# What does the DUF6881 protein from Undibacterium ask of a nanobody?

## Which surface does the binder cover?

The surface is a mixed one. Strands and a short helix offer greasy and aromatic side chains, while the loops around them are rich in acidic residues. The target is a DUF6881 domain-containing protein from Undibacterium, and the binder is a nanobody that reaches it mainly through its three variable loops, CDR1, CDR2 and CDR3. Everything below, structures and binding outcomes alike, is computed; nothing has been measured.

Target sequence: MKSKFVDQKLVRNMRYFQVDWLQENDEYPITIFAEIDDEGWEIRKIEVFRDRHKGFAENFEDEGETMLGEKPWPEIEVIVSDDQFKARELSSAEFESEWLKRFENS

Starting nanobody: QVQLQESGGGLVQAGSSLRLACAATGSGLRRFNFGWYRQAPGKQRGMVAIIKPDGSTDYADSVKGRFTISRDNAKNTVYLQMNSLKPEDTATYYCHAEYVSILRPLGYGNEYWGQGTQVTVSS

A model of the two together, with the target as the first chain:
């Protein structure tokens, strides 16, 4: 028996990115792993710092050092147009692997 | 989700000192750049001083040597010590907070402003 209801609102095209920030300030992250929704909003985020600690967020109400952005991302082409940044798109499996390790110091 | 509240403004004579305070509430405050900006009537808002998470500072040329920005992380409060005040320092002073993120250099970062506190310096 097939359900006569298909909830199309549950089908979302998530995209996943690794962005490396080539800079020297230890108070700023050197890498972000991000889950981005189809409107450009950060859904989950991991920030990796030069001393190998990590911050992460999955809610705007999170109390850690890492915050989700209050604006959607620009197109990835805009981000990488600045040579301080290098980016690659990840599979969902690659992102989930990093997410599972968010409590570990790298 | 950061809120900023300035205090310490007032009317003073030239040559006097004032200390402004900006009380911040919210999450992740240690990651923020904090700054003071000022705006006189009919002028654009301009940077006065910035303090970064690592404690480094930057100042407008017009205030170097007279103003000092500092932060107390235990109280989540940023201060501007203003010495040798001049009539030209008369303005509304605004506290500013900017979240440090990988996208900040592209103008994509969370930022917040206080309501401002008036400083008036009479000759």
């Amino acid at each position: 028996m097939k359900s006569k209801f298909v909830d199309q609102k549950l089908v979302r095209n998530m995209r996943y990115f690794q962005v490396d920030w080539l800079q020297e300030n230890d108070e700023y992250p050197i890498t972000i792993f991000a889950e981005i929704d189809d409107e450009g909003w950060e859904i989950r985020k991991i920030e990796v710092f030069r001393d190998r600690h990590k911050g992460f967020a999955e809610n705007f109400e999170d109390e850690g050092e890492t915050m989700l952005g209050e604006k959607p991302w620009p197109e990835i082409e805009v981000i990488v147009s600045d040579d301080q940044f290098k980016a690659r798109e990840l599979s969902s499996a690659e992102f989930e692997s990093e997410w599972l390790k968010r409590f570990e110091n790298s | 989700q950061v809120q900023l509240q300035e205090s310490g403004g007032g009317l003073v004579q030239a040559g006097s000192s004032l200390r402004l305070a900006c009380a911040a509430t919210g999450s992740g405050l240690r990651r923020f750049n904090f700054g003071w900006y000022r705006q006189a009537p009919g002028k654009q808002r301009g940077m006065v001083a910035i303090i970064k998470p690592d404690g480094s500072t930057d100042y407008a040329d017009s205030v170097k040597g007279r103003f000092t920005i500092s932060r107390d992380n235990a109280k989540n409060t940023v201060y501007l010590q203003m010495n040798s005040l001049k009539p030209e320092d008369t303005a509304t002073y605004y506290c500013h907070a900017e979240y440090v993120s990988i996208l900040r250099p592209l103008g994509y970062g969370n930022e917040y402003w206080g309501q401002g506190t008036q400083v008036t310096v009479s000759s």

Residues are numbered sequentially along each chain, not by an antibody scheme.

How does the starting design sit there? In the model, its CDR3 residues Ile102, Leu103, Pro105 and Leu106 cover a greasy patch that includes the target's Trp21, Trp73, Ile79 and Phe85. Binder Arg31, in CDR1, forms a salt bridge with target Glu47. Further along CDR3, Tyr99, Asn110 and Tyr112 hydrogen-bond to the loop running from Met67 to Glu70 or to Glu47 nearby. The starting design is the first current lead, and each candidate is compared with whichever lead stands at the time.

## Gly107Phe

Gly107 sits in CDR3 and only grazes the target's Lys71. I need a binder at least as good as the current lead. Does the Gly107Phe variant clear that bar?

No, it is predicted to fall far short, and the lead stays. The model gives no trustworthy placement for the new side chain, so there are no new contacts to read. One plausible reason is size: phenylalanine is far bulkier than glycine and may not fit so close to the target.

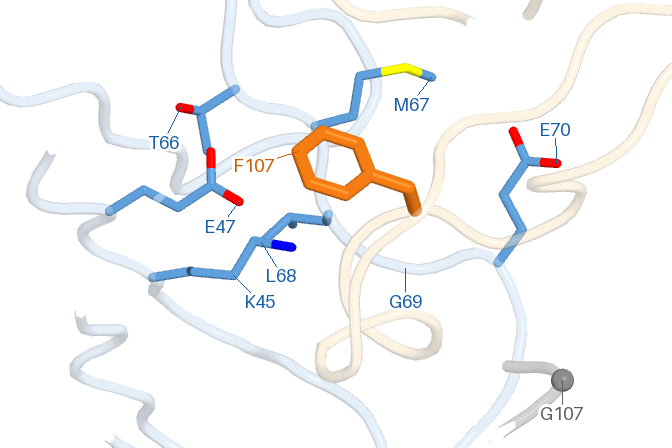
Close-up of Gly107Phe, with the variant laid onto the earlier design's pose: the old side chain is gray, the new one orange, and target residues including Lys45, Glu47, Met67 and Glu70 are blue. Here and below, any dashes link polar atoms that lie close in one sampled model; the text counts only contacts that most of the models share.

## Tyr99Pro

Tyr99, in CDR3, hydrogen-bonds to target Glu47 and to the backbone of Met67, and also rests against Met67. What happens to binding in the Tyr99Pro variant?

It likely goes down, and the lead is unchanged. The interface is not modelled with confidence, so the new contacts are unknown. Proline has no hydroxyl and no aromatic ring, so it probably cannot replace what tyrosine offers here.

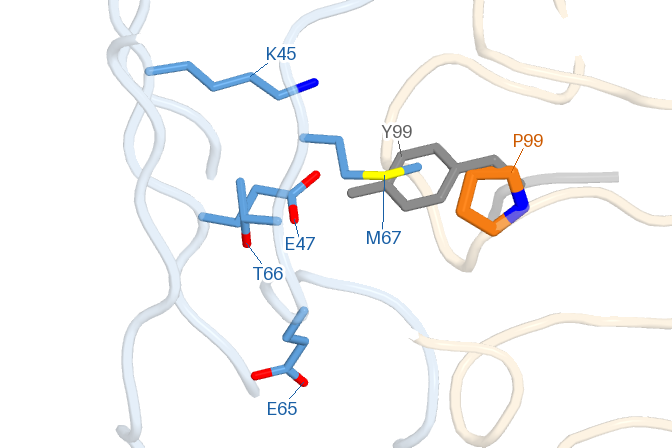
Close-up of Tyr99Pro, with target residues Lys45, Glu47, Glu65, Thr66 and Met67.

## Leu29Pro

Leu29 lies in CDR1 and makes no lasting contact with the target. Where does the Leu29Pro variant stand relative to the current lead in terms of binding?

Ahead of it, by prediction, so this candidate becomes the current lead. Pro29 itself only skims target Glu63, Gly64 and Glu65, but its neighbors shift. Binder Arg30 now hydrogen-bonds to the backbone of Asp62 and lies against Met67, while Arg31 gains a backbone-to-backbone hydrogen bond with Glu65. Contacts from Ser27 to Glu63 and from Pro53 to Glu27 are lost. Proline is stiffer than leucine, which may help hold the loop in a useful shape.

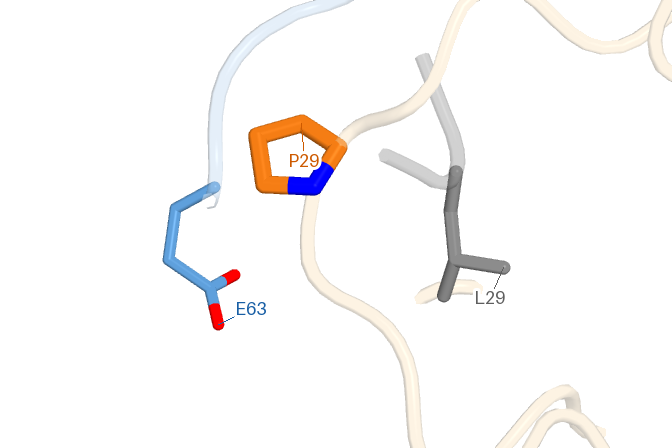
Close-up of Leu29Pro, with the old binder laid onto the new pose, and target residue Glu63.

## Leu103Ile and Leu106Phe

Both leucines sit in CDR3 on the greasy patch. Leu103 touches target Trp73, Ile79 and Phe85; Leu106 touches Pro74, Ile79, Asp82 and Phe85. With Leu103Ile and Leu106Phe together, is binding to the target tightened or loosened?

Loosened, and by a wide margin, the model suggests; the lead stays. Neither new side chain can be placed reliably. Both remain greasy, so lost oiliness is not the obvious culprit. A change of shape or size may be, but the pair cannot show which substitution matters more.

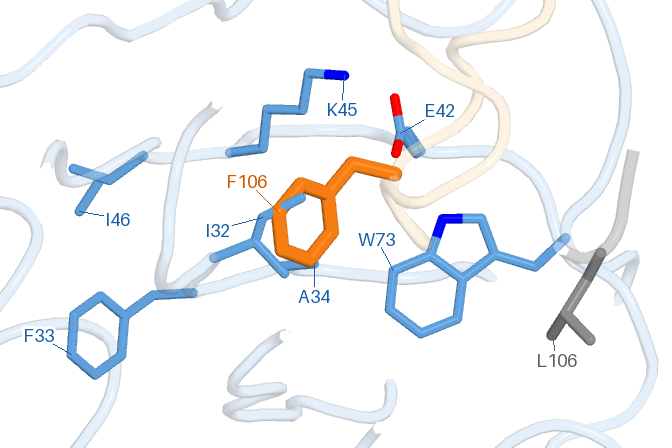
Close-up of Leu106Phe, with the variant laid onto the earlier design's pose, and target residues including Ile32, Glu42, Lys45 and Trp73.

## Tyr112Met

Tyr112, late in CDR3, hydrogen-bonds to target Glu70 and lies against it. Does Tyr112Met undermine what the current lead already does well against the target?

Yes, the prediction is that it does, so the lead is kept. Met112 finds no lasting partner on the target. The backbone bond between binder Arg31 and Glu65 disappears too, as does the contact between Tyr108 and Gly69. Methionine has no hydroxyl to hydrogen-bond with an acidic residue, which probably accounts for part of the loss.

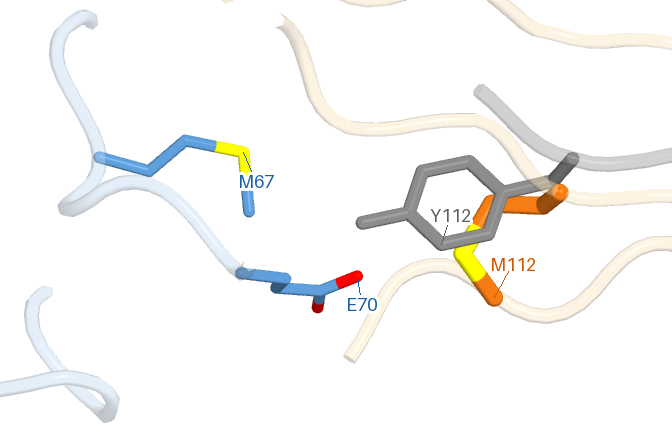
Close-up of Tyr112Met, with target residues Met67 and Glu70.

## Asn33Pro and Leu103Phe

Asn33, in CDR1, barely reaches target Tyr28, while Leu103 in CDR3 covers Trp73, Ile79 and Phe85. Would the variant carrying Asn33Pro and Leu103Phe bind the target weaker than the current lead, or stronger?

Much weaker, most likely, and the lead holds its place. No dependable pose emerges for either new residue. Phenylalanine is larger than leucine and may crowd the patch, but the proline could be equally to blame. Made together, the two substitutions cannot be told apart.

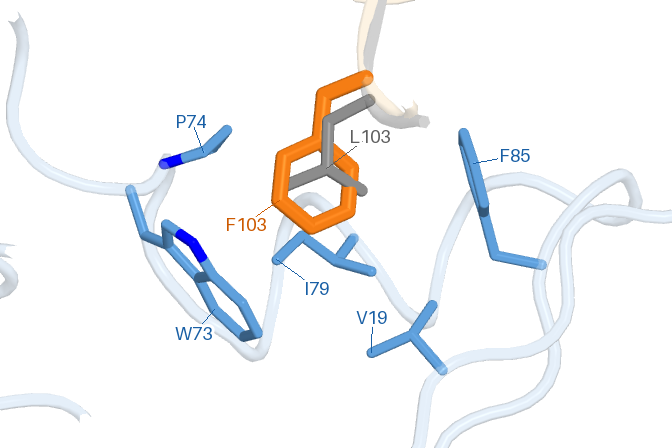
Close-up of Leu103Phe, with target residues Val19, Trp73, Pro74, Ile79 and Phe85.

## Asp54Ser and Tyr108Phe

Asp54, in CDR2, sits near target Glu27, a residue of the same charge. Tyr108, in CDR3, lies over Glu42, Gly69, Lys71, Pro72, Trp73 and Pro74, and hydrogen-bonds to the backbone of Lys71. I need a binder at least as good as the current lead. Does the variant with Asp54Ser and Tyr108Phe clear that bar?

Yes, and it is predicted to surpass it, so it takes over as the lead. Ser54 hydrogen-bonds to Glu27 through both its backbone and its side chain. Phe108 gives up the bond to Lys71 but keeps every packing contact. Removing a negative charge beside Glu27 likely helps, though the gain belongs to the pair and cannot be divided between them.

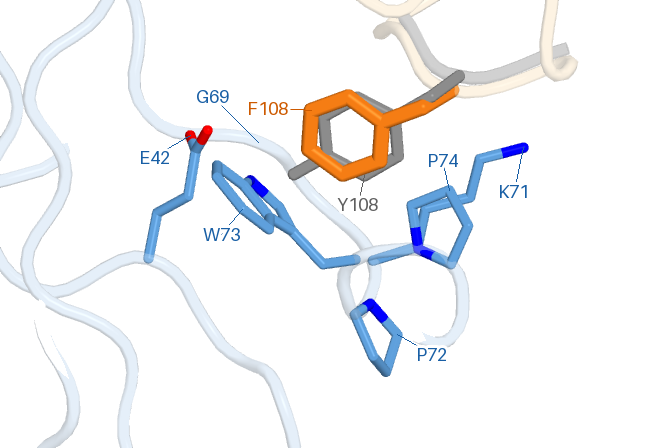
Close-up of Tyr108Phe, with target residues Glu42, Gly69, Lys71, Pro72, Trp73 and Pro74.

## Asn110Gly and Tyr112Phe

Asn110, in CDR3, hydrogen-bonds to the backbone of target Leu68 and Glu70 and rests on Gly69 and Glu70. Its neighbor Tyr112 hydrogen-bonds to Glu70. What happens to binding when Asn110Gly and Tyr112Phe are made together?

It likely drops sharply, and the lead is not replaced. The model is too unsure of this complex to show new contacts. Glycine has no side chain and phenylalanine no hydroxyl, so both side-chain hydrogen-bonding groups are gone. That is a probable cause, with the shares unknown.

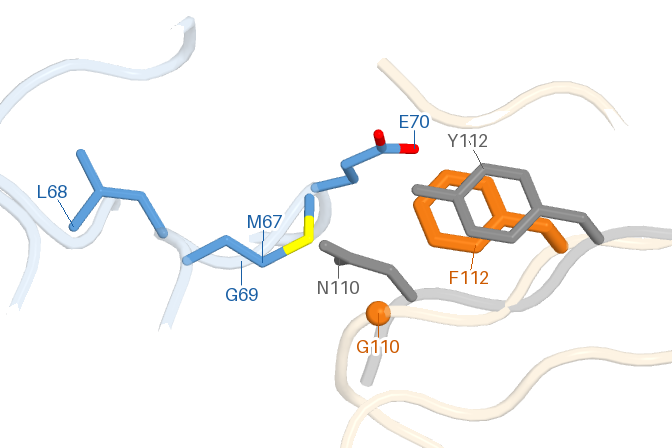
Close-up of Asn110Gly and Tyr112Phe, with target residues Met67, Leu68, Gly69 and Glu70.

## Arg31Leu and Tyr99Ile

Arg31, in CDR1, forms a salt bridge with target Glu65, shares a backbone bond with it and covers Phe49. Tyr99 hydrogen-bonds to Glu47 and to the backbone of Met67. Where does the variant with Arg31Leu and Tyr99Ile stand relative to the current lead?

Far behind it, according to the prediction, so the lead remains. Neither replacement is placed with any certainty. Leucine carries no charge and isoleucine no hydroxyl, a poor match for acidic Glu47 and Glu65. That reasoning covers the pair, not either residue alone.

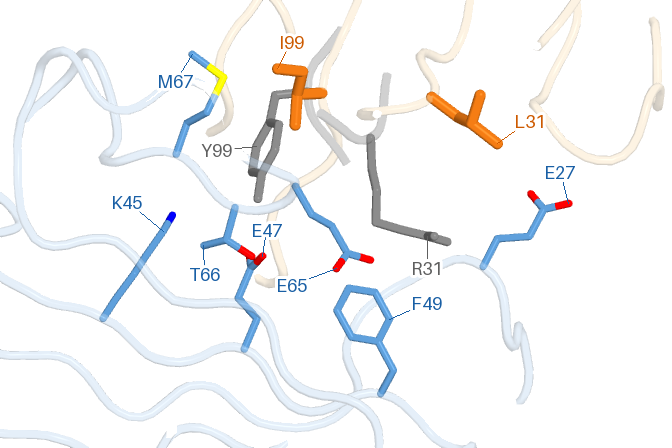
Close-up of Arg31Leu and Tyr99Ile, with target residues including Glu27, Glu47, Phe49, Glu65 and Met67.

## Pro105Gln

Pro105, in CDR3, nestles against target Trp21 and Phe85. With Pro105Gln, is binding to the target tightened or loosened?

Loosened, by the model's reckoning, and the lead stands. Gln105 still touches Trp21 but loses Phe85. Ile102 picks up Phe85, yet Leu103 lets go of it, Leu106 leaves Asp82 and Phe108 leaves Glu42. Glutamine is polar, which probably suits this aromatic surface less well than proline.

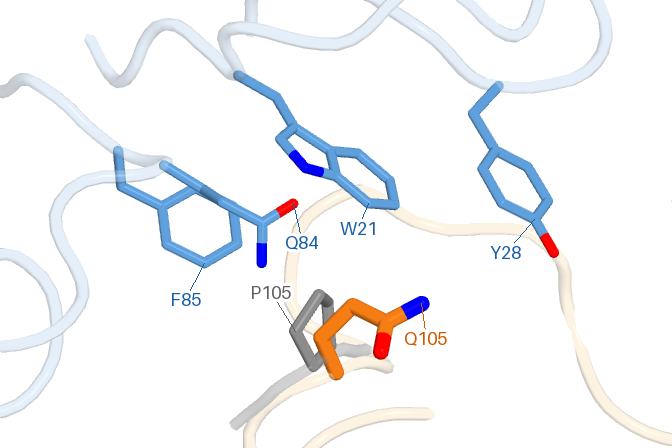
Close-up of Pro105Gln, with target residues Trp21, Tyr28, Gln84 and Phe85.

## Asn33Asp

Asn33, in CDR1, still only brushes target Tyr28. Does Asn33Asp undermine what the current lead already does well against the target?

No, it is predicted to build on it, and this candidate becomes the lead. Asp33 hydrogen-bonds to Tyr28 and lies against it. Elsewhere, Arg30 gains a bond to the backbone of Gly64 and Val100 reaches Trp21, while Arg30 loses its packing on Glu65, Arg31 its salt bridge with Glu65, and Leu106 its contact with Asp82. The new polar contact with the tyrosine is the likeliest source of the gain.

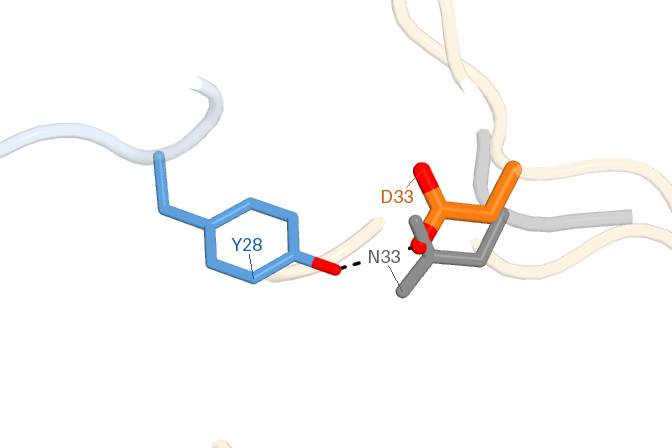
Close-up of Asn33Asp, with target residue Tyr28.

## Lys52Tyr and Leu103Gly

Lys52, in CDR2, rests against target Glu27, and Leu103 covers Trp73, Ile79 and Phe85. Would the variant with Lys52Tyr and Leu103Gly bind the target weaker than the current lead, or stronger?

Probably neither; the two are predicted to be roughly equal, and the lead is retained. Tyr52 keeps the contact with Glu27, whereas Gly103 holds nothing steadily. Ser101 gains a hydrogen bond to Glu47 and Ile102 reaches Trp73, but Arg30 loses its bond to Gly64, Ile102 its contact with Thr31, and Pro105 its contact with Gln84. Gains and losses may cancel, though the contacts do not settle it.

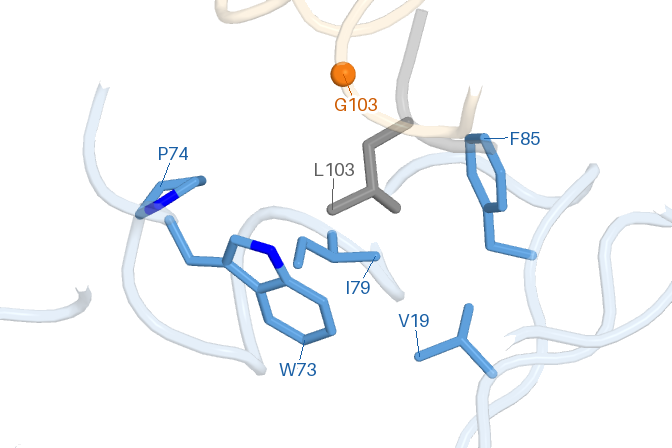
Close-up of Leu103Gly, with target residues Val19, Trp73, Pro74, Ile79 and Phe85.

## Arg31Lys and Leu106Phe

Arg31 forms a salt bridge with target Glu47, covers Phe49 and Glu65, and shares a backbone bond with Glu65. Leu106 touches Pro74, Val78, Ile79 and Phe85. I need a binder at least as good as the current lead. Does the variant with Arg31Lys and Leu106Phe clear that bar?

No, it is expected to fall well short, leaving the lead in place. Lys31 pairs with Glu65 and hydrogen-bonds to target His53, but gives up Glu47 and Phe49. Phe106 stays on the greasy patch, losing Pro74 and gaining Asp82. Keeping the positive charge is evidently not enough in this pairing, and the blame cannot be assigned to one substitution.

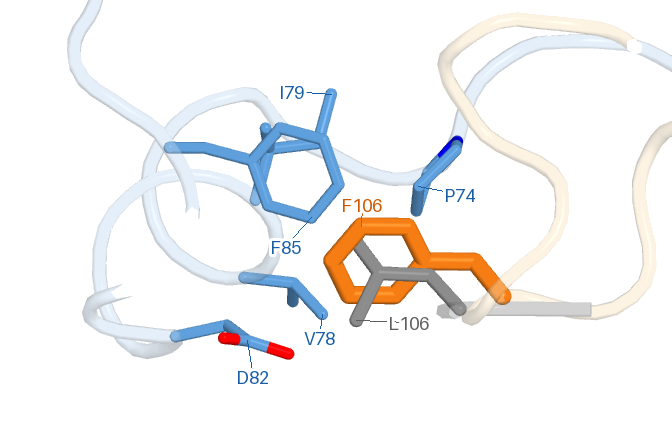
Close-up of Leu106Phe, with target residues Pro74, Val78, Ile79, Asp82 and Phe85.

## Phe32Ala and Pro105Gln

Phe32, in CDR1, lies against target Met67; Pro105 touches Trp21, Gln84 and Phe85. What happens to binding when Phe32Ala and Pro105Gln are combined?

It likely falls a long way, so the lead carries on. Ala32 touches nothing steadily, and Gln105 keeps only Trp21. Arg31 gains a salt bridge with Glu65 but loses its backbone bond there; Arg30 loses the backbone of Asp62, and Val100 loses Trp21. Alanine is probably too small to cover Met67, although its share of the drop is not isolated.

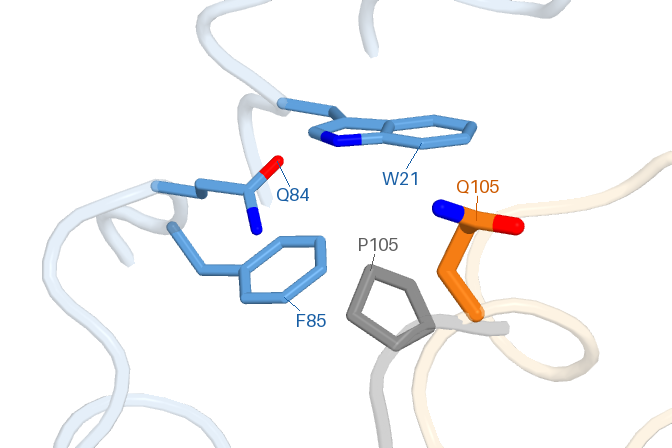
Close-up of Pro105Gln, with target residues Trp21, Gln84 and Phe85.

## Gly28Ser

Gly28, in CDR1, has no lasting contact with the target. Where does the Gly28Ser variant stand relative to the current lead in terms of binding the target?

About level with it, the prediction says, so it is not carried forward. Ser28 does settle against Glu63. A small side chain at the rim may simply add too little to matter.

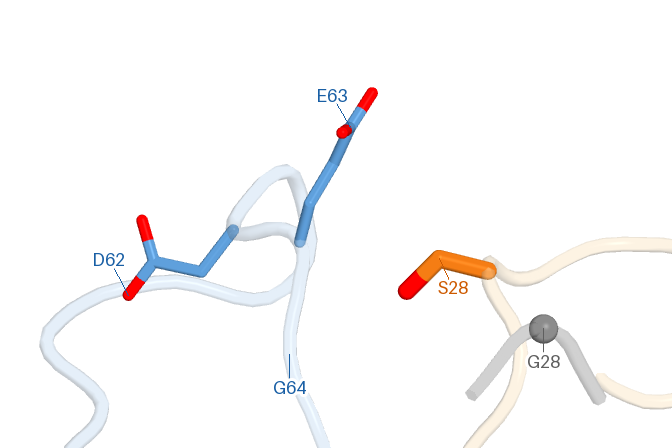
Close-up of Gly28Ser, with target residues Asp62, Glu63 and Gly64.

## Lys52Tyr and Arg104Thr

Lys52 rests against target Glu27, and Arg104, in CDR3, merely skims Trp21 and Tyr28. With Lys52Tyr and Arg104Thr, is binding to the target tightened or loosened?

Tightened, by the model's estimate, and this candidate becomes the lead. Tyr52 keeps Glu27, while Thr104 touches nothing steadily. Tyr99 gains a hydrogen bond to Lys45 and packing on Glu47, and Ile102 reaches Val19. In exchange, Val100 loses Trp21, Ile102 loses Thr31 and Leu103 loses Ile79. These mixed contacts do not clearly explain the gain, nor do they say which substitution brings it.

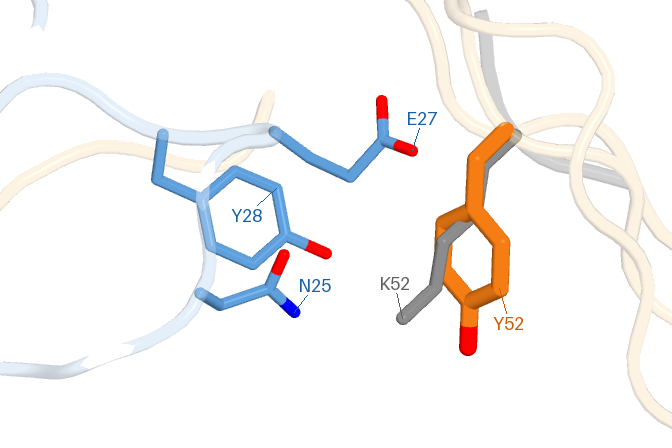
Close-up of Lys52Tyr, with target residues Asn25, Glu27 and Tyr28.

## Leu103Thr

In the current lead, Leu103 rests on target Trp73. Does Leu103Thr undermine what that lead already does well against the target?

Yes, it is predicted to, and the lead stays. Thr103 still touches Trp73, Ser101 gains a hydrogen bond to Glu47, and Val100 and Pro105 both reach Trp21. Tyr99, however, loses its bond to Lys45 and its packing on Glu47. Threonine is smaller and more polar than leucine, so it probably covers the tryptophan less well.

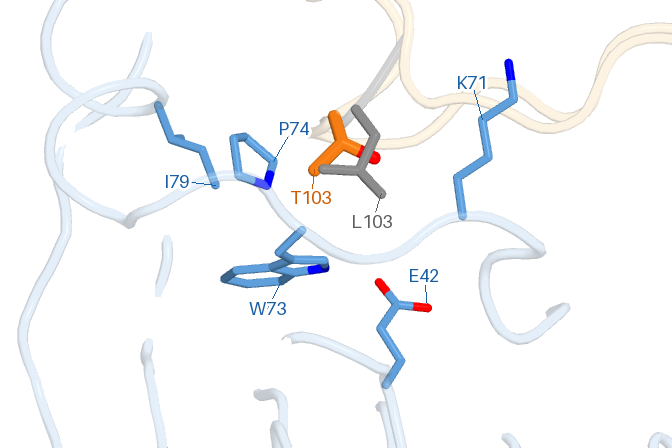
Close-up of Leu103Thr, with target residues Glu42, Lys71, Trp73, Pro74 and Ile79.

## Pro29Val

Pro29, in CDR1, now lies against target Gly64. Would the Pro29Val variant bind the target weaker than the current lead, or stronger?

Much weaker, most likely, so the lead is kept. Val29 makes no lasting contact. Arg30 loses Met67, Arg31 loses its backbone bond with Glu65, and Tyr99 loses Lys45, while Pro105 gains Trp21 and Leu106 gains Phe85. Valine lacks proline's rigidity, so the loop may no longer hold its arginines as well.

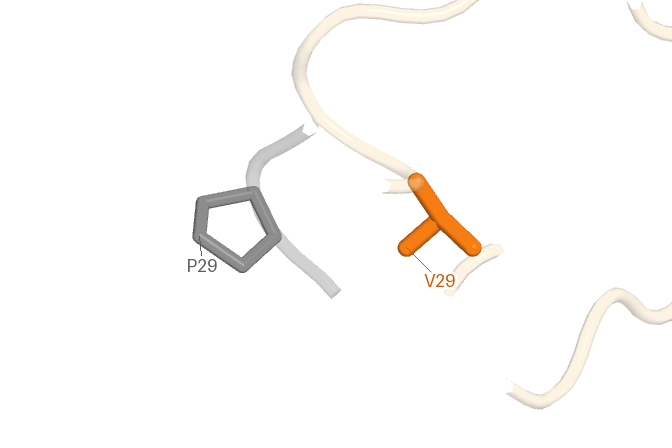
Close-up of Pro29Val, with the old binder laid onto the new pose; no target residue is close enough to be drawn.

## Arg31His and Ser101Phe

Arg31 again bridges to target Glu47, covers Phe49 and Glu65, and shares a backbone bond with Glu65. Ser101, in CDR3, only grazes Trp21. I need a binder at least as good as the current lead. Does the variant with Arg31His and Ser101Phe clear that bar?

No, it is predicted to miss by a wide margin, and the lead is unchanged. His31 keeps Phe49 and Glu65, with a hydrogen bond to the latter, but loses the salt bridge to Glu47 and the backbone bond. Phe101 skims several target residues without settling on any. Histidine is a weaker partner for an acid than arginine, and phenylalanine is much bulkier than serine; either could contribute.

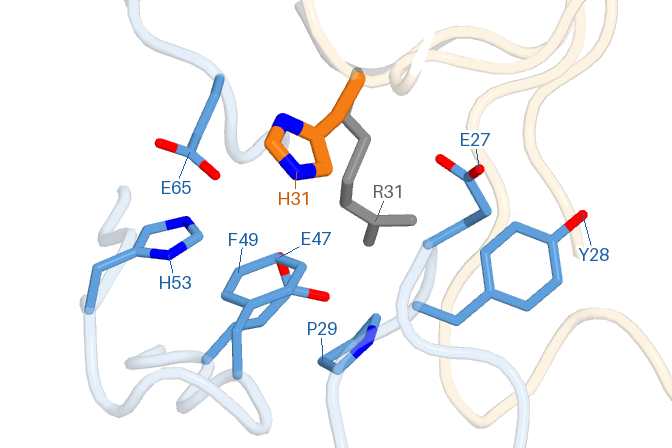
Close-up of Arg31His, with target residues including Glu27, Glu47, Phe49, His53 and Glu65.

## Which design comes out ahead?

The best is the candidate that brought in Lys52Tyr and Arg104Thr, on top of Leu29Pro, Asp54Ser, Tyr108Phe and Asn33Asp. It is predicted to bind far better than the starting design, through an interface modelled with confidence.

Best design: QVQLQESGGGLVQAGSSLRLACAATGSGPRRFDFGWYRQAPGKQRGMVAIIYPSGSTDYADSVKGRFTISRDNAKNTVYLQMNSLKPEDTATYYCHAEYVSILTPLGFGNEYWGQGTQVTVSS

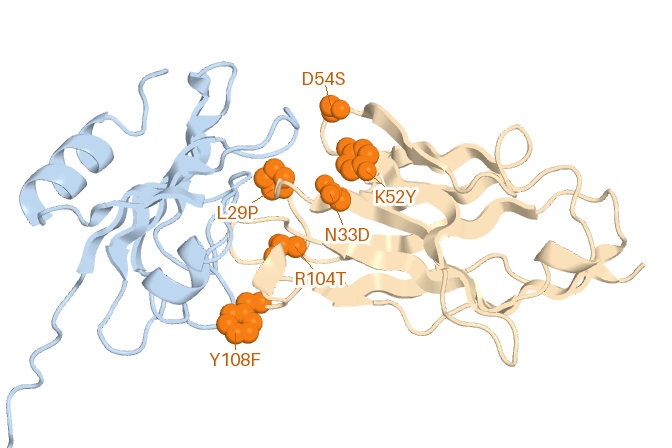
The whole final complex, with the target pale blue, the binder pale orange, and the side chains that differ from the start shown as orange spheres.

## What does this target want from a binder?

Which positions carry the acidic side of the interface? The predictions favor arginine at 31, facing Glu47 and Glu65. Leucine, lysine and histidine all accompany large losses there, though always beside a second substitution. Tyrosine is favored at 99 and 112, where proline and methionine, each tried alone, are predicted to weaken binding. Asparagine at 110 looks valuable for its bonds to the backbone of Leu68 and Glu70, but it was only changed together with Tyr112.

What suits the greasy patch? Leucine at 103 is favored over threonine; the other replacements there came with partners, and glycine beside Lys52Tyr roughly broke even. Leucine at 106 also looks preferable to phenylalanine, though never tested alone. Proline at 105 is favored over glutamine, and Phe32 probably earns its place against Met67.

What about CDR1 and CDR2? Proline at 29 is supported from both directions: gaining it helps, and replacing it with valine costs a great deal. Aspartate at 33 is favored for its contact with Tyr28. Near Glu27, an uncharged serine at 54 and a tyrosine at 52 both belong to improved designs, but each arrived with a partner, so their separate worth remains open.

What should be avoided? Bulk at Gly107, polar side chains pressed against the aromatic patch, and the loss of hydrogen-bonding or positively charged groups facing the acidic loops. Filling a quiet spot at the rim, as with serine at 28, is predicted to change little.